# Nanobody side chains at the surface of a YaeF/YiiX amidase

The target was a permuted papain-like amidase (YaeF/YiiX, C92 family) from Liquorilactobacillus satsumensis, or possibly one domain of it: MLKTGDLVFVTATADELAKTIGASTQLNKGKNNLPSYSHVGLIEVTDHGEKFVLHATSKGGCIRETLSGFKKRVAEHCDFYRLSPRYHFDPSTVLRAAYSLLGSPYNFSFAPTAPGFYCADFIYTIFPTGIFSLIPMTFGPNHTVLPFWHDYYQKLAVKIPVAEPGINPNEMLHQVEMFTVFE

The starting binder was a 125-residue nanobody (VHH): QVQLQESGGGLVQAGGSLRLSCAASGRTFKLRLMGWFRQAPGKEREFVATIDLLHGTTYYTDSVKGRFTISRDNAKNTVYLQMNSLKPDDTAVYYCAALPVHYVENPDNLDNWYWGQGTQVTVSS

The site spanned helical target residues, including Thr93, Ala97, Asp121, Tyr124 and Thr125, loops around Pro115 and Ser133, and Pro165 on a strand. All three of the nanobody's recognition loops, CDR1 to CDR3, reached it. Numbering runs sequentially along each chain and follows no antibody scheme.

Every structure and binding outcome here came from computation, not experiment. Each variant was built on the best design so far, called the baseline, and compared with it.

## CDR2 and Glu105 of CDR3

The first variant was His55→Val + Glu105→Phe. His55 had rested against target Thr93 and hydrogen-bonded to the Ile126 backbone. Glu105 had lain against target Tyr124 and Ser133, with hydrogen bonds to Tyr124 and the Leu134 backbone. The predicted change in binding was a large decrease, and no reliable complex emerged. Neither new side chain can form those hydrogen bonds, which may explain the loss.

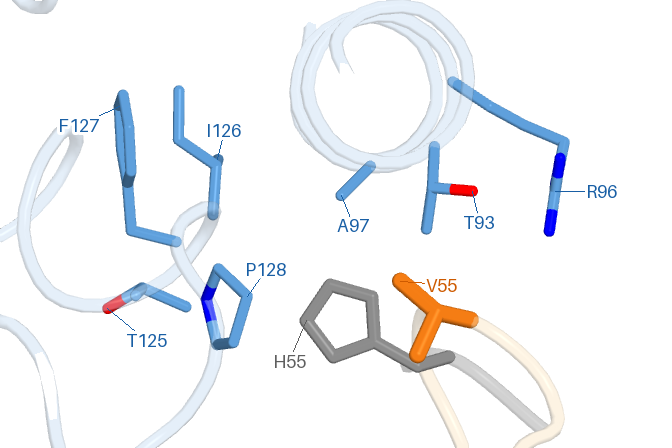
His55→Val near target Thr93, Ala97 and Ile126, with the old side chain gray, the new one orange and target residues blue. The close-ups each come from a single predicted structure, whose polar contacts are dashed; the text goes by what most predictions agree on, which may be fewer bonds.

In Arg27→Gly + Leu54→Gln, the arginine had only grazed target Thr113, while the leucine had nestled among target Ala97, Leu101 and Thr125. Per the model, binding moved sharply downward, and the nanobody could not be placed with confidence. A polar amide probably suited that largely nonpolar patch poorly, though glycine may also have loosened CDR1.

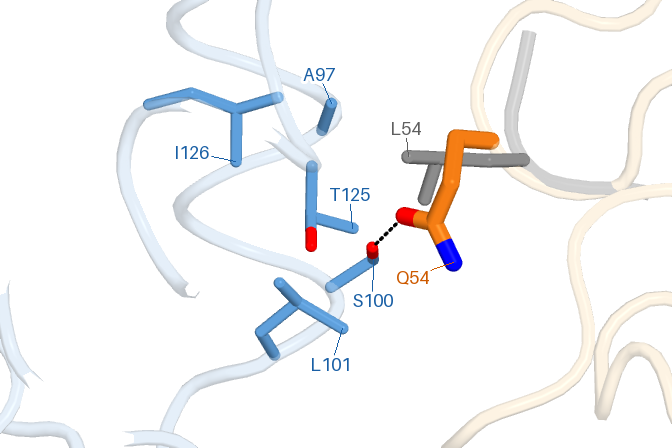
Leu54→Gln beside target Ala97, Leu101 and Thr125.

Arg32→His + Glu105→Asp altered an arginine that had hydrogen-bonded to the target's Thr125 backbone and the glutamate bonded to target Tyr124 and Leu134. This variant was predicted to perform far worse than the baseline. Its position on the target was uncertain. Aspartate keeps the charge but is one carbon shorter, so reach may have mattered, although the histidine could also have been responsible.

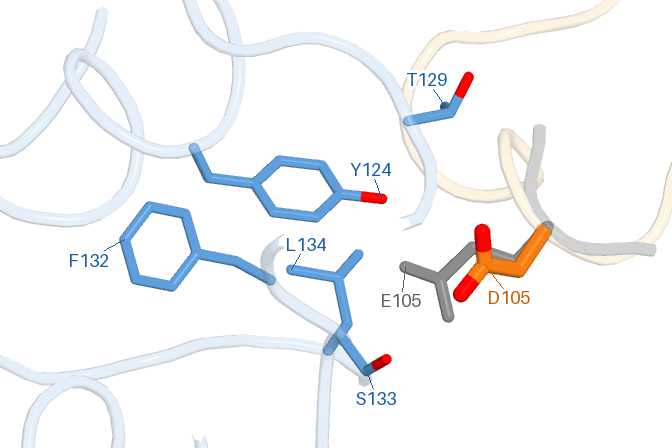
Glu105→Asp near target Tyr124, Ser133 and Leu134, with the variant laid onto the baseline pose.

Leu54→Val + Glu105→Tyr again changed the residues facing target Ala97 and Tyr124, respectively. It would seem from the prediction that the pair left affinity much lower. No dependable pose was found. Valine may have been too short for the helical patch, or tyrosine too bulky to reproduce the glutamate's hydrogen bonds.

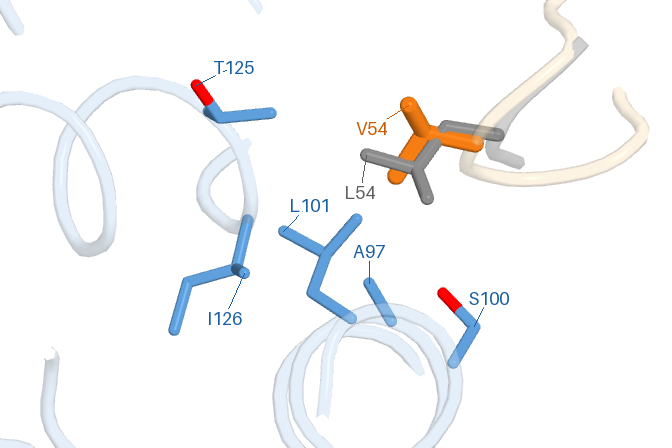
Leu54→Val beside target Ala97, Leu101 and Thr125.

## CDR1 and CDR3

Phe29→Asp + Arg32→Ser replaced a ring that had lain on target Ala114 and Pro115, along with the arginine bonded to target Thr125. The modelled grip on the target loosened. The nanobody adopted a different pose, in which Ser32 had no lasting contact and Asp29 sat near the like charge of target Asp121. Lost nonpolar packing and charge repulsion were both plausible contributors.

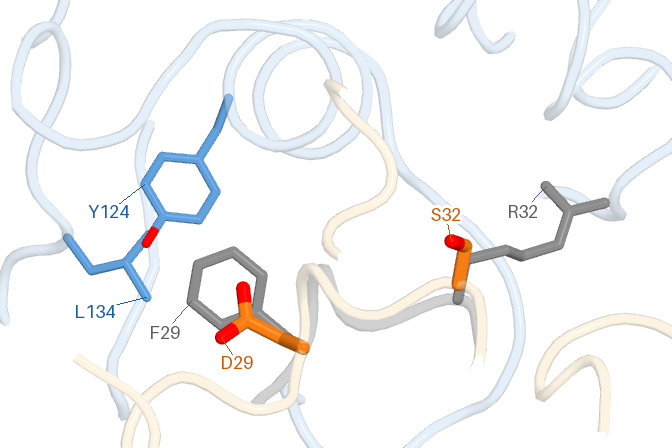
Phe29→Asp + Arg32→Ser with target Tyr124 and Leu134, the old binder laid onto the new pose.

Before Arg27→Tyr + Val104→His, the arginine had brushed target Thr113 and the valine had leaned on target Thr129. The computed effect on binding was a decrease. Tyr27 met target Pro115, while His104 lay against target Tyr124 and hydrogen-bonded to Thr129. Binder Lys30, Val101 and His102 gained contacts too. However, binder Phe29, Arg32 and His55 lost their contacts with target Ala114, Thr125 and Thr93, respectively, and those losses may have outweighed the gains.

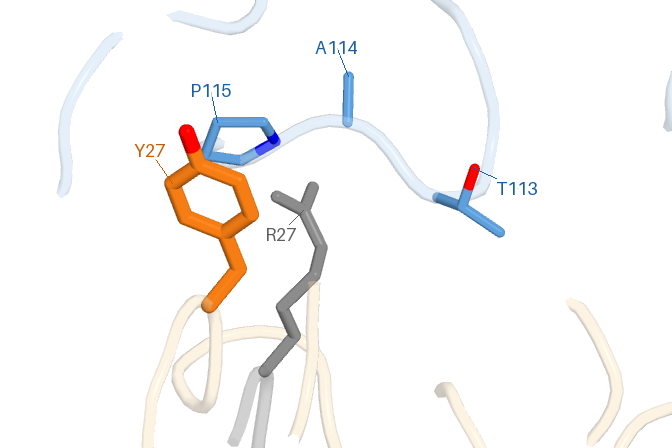
Arg27→Tyr beside target Thr113, Ala114 and Pro115.

Arg27→Asn + Glu105→Thr changed the same peripheral arginine and the glutamate that had linked target Tyr124 and Leu134. According to the model, binding fell far below the baseline, with no trustworthy pose. Threonine can hydrogen-bond, but it probably lacked the reach or charge to stand in for glutamate. The asparagine's share was unknown.

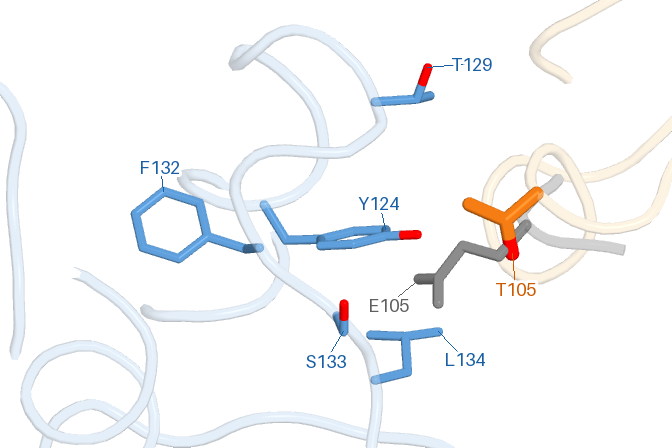
Glu105→Thr near target Tyr124, Ser133 and Leu134.

Phe29→Thr + Arg32→Tyr exchanged the ring on target Ala114 and Pro115 and the arginine at the target's Thr125 backbone. Against the target, this variant performed far worse in the prediction, and its placement was unresolved. A small polar threonine would cover less of the proline, and tyrosine may have fitted poorly where a flexible arginine had been.

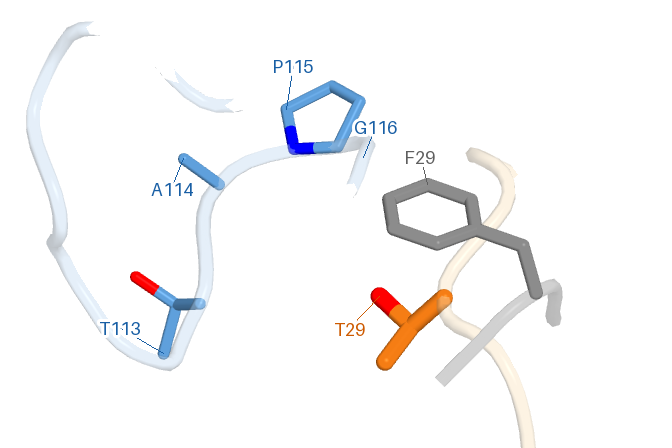
Phe29→Thr near target Ala114 and Pro115, with the variant laid onto the baseline pose.

In Val101→Pro + Asp108→Gly, the valine had made only glancing contact with target Tyr124 and Thr125, and the aspartate had no persistent target partner. The replacements appeared to leave predicted affinity much lower. No convincing complex formed, and the sparse original contacts did not explain why. Proline restricts a backbone and glycine frees it, so CDR3 may have changed shape.

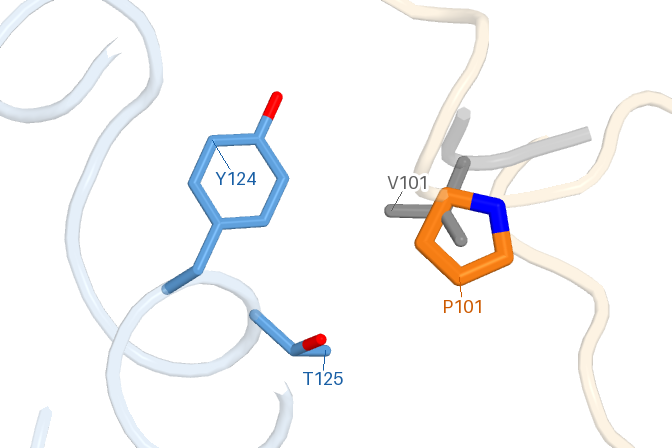
Val101→Pro beside target Tyr124 and Thr125.

## The helical face around target Ala97 and Thr125

His55→Phe + Val104→Ile replaced the histidine that had touched target Thr93 and bonded to Ile126, and the valine against target Thr129. The predicted grip tightened, and this variant displaced the starting design as the baseline. Phe55 settled against target Thr93 and Ala97, whereas Ile104 only skimmed target Tyr124 and Thr129. The hydrogen bonds from binder positions 55 and 32 disappeared. Better nonpolar coverage by the phenyl ring was a plausible reason, but neither replacement was tested alone.

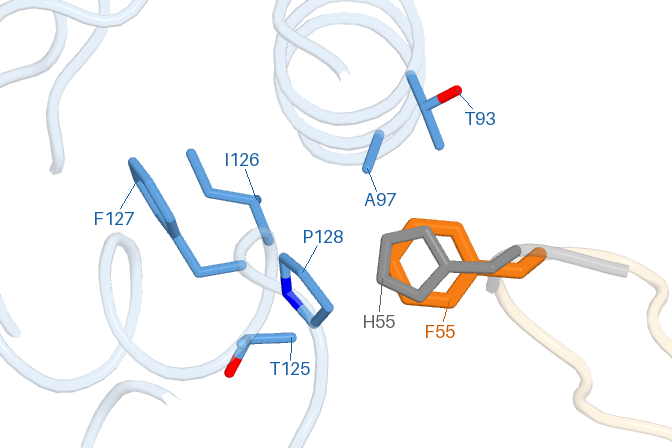
His55→Phe beside target Thr93, Ala97 and Ile126.

Leu54→Lys + Phe55→Asn changed both CDR2 residues covering target Thr93, Ala97, Leu101 and Thr125. The computed change was a large decrease in binding, and no pose could be assigned confidently. Charged and polar groups are costly to remove from water, and this patch probably offered little in return.

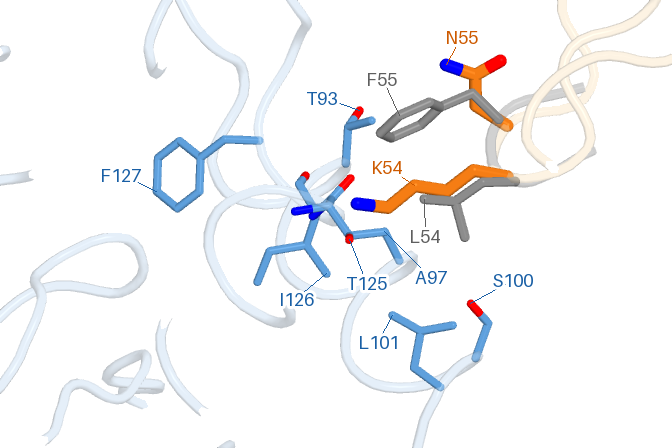
Leu54→Lys + Phe55→Asn near target Thr93, Ala97 and Thr125, with the variant laid onto the baseline pose.

In Val101→Ile + Trp113→Tyr, the valine had just reached target Tyr124 and Thr125, and the tryptophan had made no consistent target contact. Per the model, binding moved strongly upward, and both replacements joined the baseline. Ile101 now packed against both target residues, while Tyr113 still had no stable partner. Isoleucine's extra carbon probably filled a gap, though an indirect contribution from the tyrosine could not be excluded.

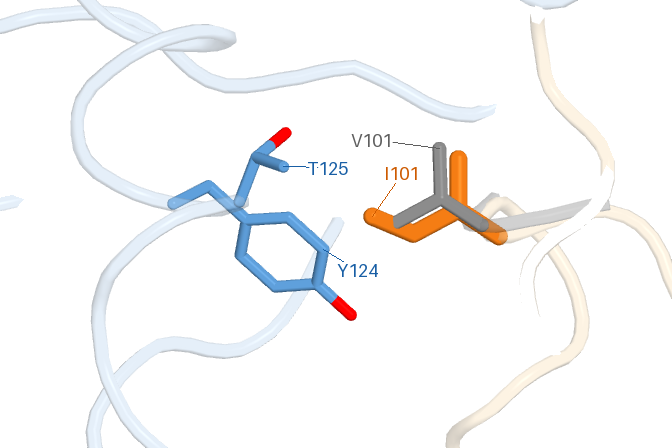
Val101→Ile beside target Tyr124 and Thr125.

## The target loops and neighboring helices

Phe29→Arg + Ile104→Glu replaced the ring on target Ala114 and Pro115 and an isoleucine lightly touching target Tyr124 and Thr129. The variant was predicted to perform far worse than the baseline, and it had no well-defined pose. As with aspartate and threonine at binder position 29, losing the ring may have hurt, although the new glutamate was also a candidate.

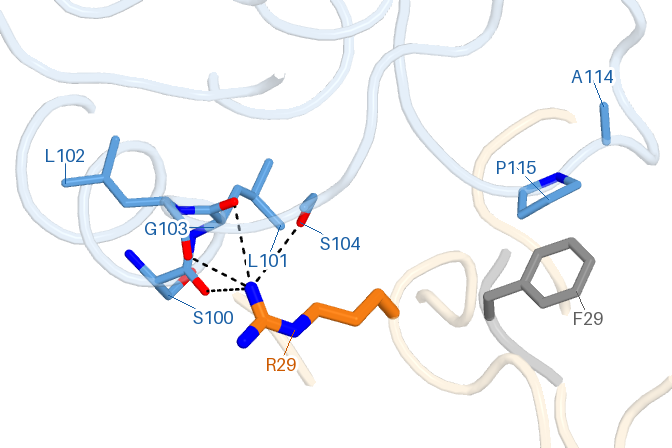
Phe29→Arg near target Leu101, Ala114 and Pro115.

Lys30→Gln + Glu105→Arg altered two charged residues. Lys30 had formed a salt bridge with target Asp121 and hydrogen bonds to the Ala114 and Gly116 backbones, while Glu105 had bonded to target Tyr124 and Leu134. It would seem that computed affinity ended up much lower. In a different pose, Gln30 bonded to the target's Ser100 backbone. Arg105 took over the Asp121 salt bridge, bonded to the target's Pro112 and Ala114 backbones and touched Tyr124. These contacts apparently could not make up for the original arrangement.

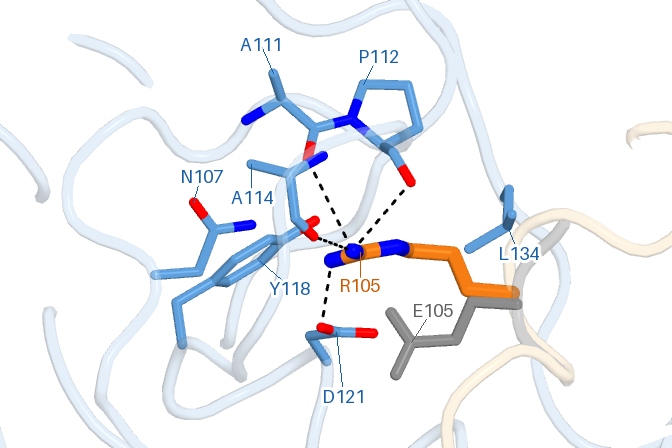
Glu105→Arg with target Pro112, Ala114 and Asp121, the old binder laid onto the new pose.

Arg32→Asp + Glu105→Asp changed an arginine that by now only grazed target Thr125 and Thr129, and the glutamate bonded to target Tyr124 and Leu134. The modelled grip loosened greatly, leaving no reliable pose. This again suggested that charge alone was insufficient at binder position 105, but both aspartate variants had also replaced Arg32.

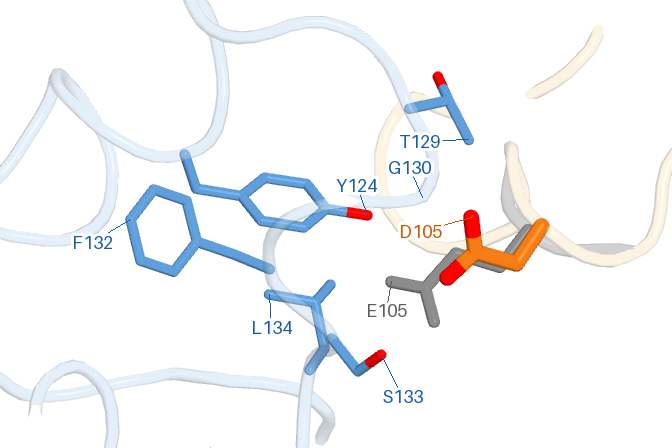
Glu105→Asp near target Tyr124, Ser133 and Leu134, with the variant laid onto the baseline pose.

Before Phe29→Trp + Ile101→Met, the phenylalanine had covered target Ala114 and Pro115, and the isoleucine target Tyr124 and Thr125. The predicted change in binding was essentially none, so the baseline stayed. Trp29 kept the packing and, along with binder Arg27, gained a hydrogen bond to the target's Thr113 backbone. Met101 kept target Thr125 but traded Tyr124 for Phe117. Both positions seemed to tolerate similar chemistry, unless opposing effects cancelled.

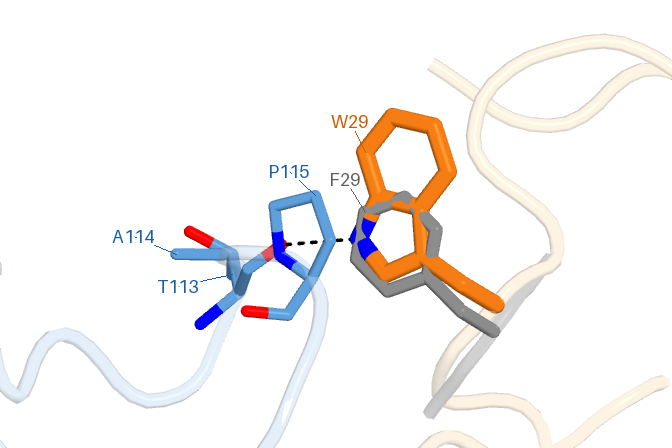
Phe29→Trp beside target Thr113, Ala114 and Pro115.

In Leu54→Tyr + Phe55→Asp, the leucine had rested on target Ala97 and Thr125, and the phenylalanine on target Thr93, Ala97 and Ile126. In the model, binding moved steeply downward. The pose shifted, bringing Tyr54 against target Thr93, Ile126, Phe127 and Pro128, with a hydrogen bond to the Ile126 backbone, while Asp55 found no lasting partner. Binder Phe29 gained target Phe117, but His102 and Glu105 lost their packing against target Pro165 and Tyr124, respectively. Tyrosine may have moved into the vacated aromatic site at the expense of the CDR3 fit.

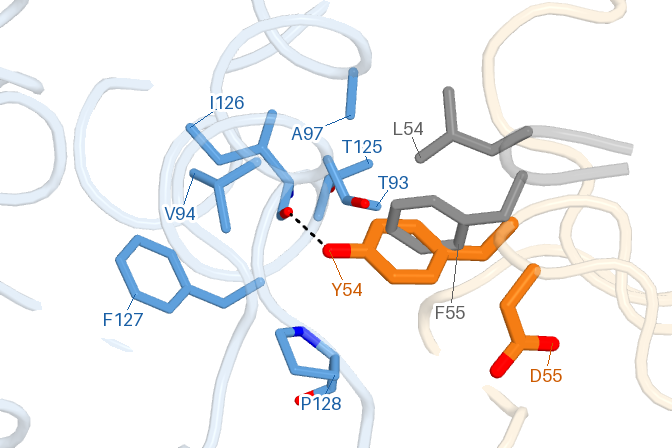
Leu54→Tyr + Phe55→Asp near target Thr93, Ala97, Ile126 and Pro128.

## The whole interface

The best design carried His55→Phe + Val101→Ile + Val104→Ile + Trp113→Tyr. Its interface was modelled with confidence, and it was predicted to bind far better than the starting nanobody.

Final sequence: QVQLQESGGGLVQAGGSLRLSCAASGRTFKLRLMGWFRQAPGKEREFVATIDLLFGTTYYTDSVKGRFTISRDNAKNTVYLQMNSLKPDDTAVYYCAALPIHYIENPDNLDNYYWGQGTQVTVSS

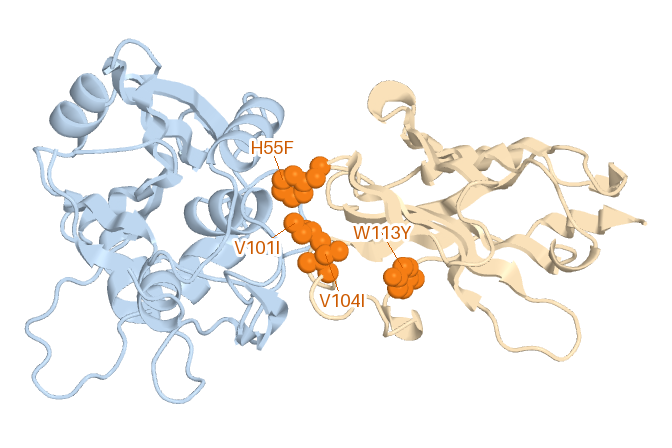
The final complex, with the target pale blue, the binder pale orange and side chains that differ from the start as orange spheres.

The predictions favored nonpolar side chains on the target's helical face: binder Leu54 against Ala97 and Thr125, binder Phe55 against Thr93, Ala97 and Ile126, and binder Ile101 against Tyr124 and Thr125. They also favored an aromatic ring at binder position 29, over target Ala114 and Pro115. Tryptophan there was tolerated together with methionine at 101. Binder His102 lay against target Pro112 and Pro165 but was never varied.

Around that packing, the favored designs kept two long, charged side chains: Lys30, paired with target Asp121, and Glu105, hydrogen-bonded to target Tyr124 and the Leu134 backbone.

The predictions argued against small polar or charged residues at binder position 29, and against polar replacements or a shorter valine at 54 and 55. They also disfavored proline at 101 combined with glycine at 108, and every variant that replaced Arg27, Arg32 or Glu105. Because replacements always came in pairs, these preferences at single positions remained inferences.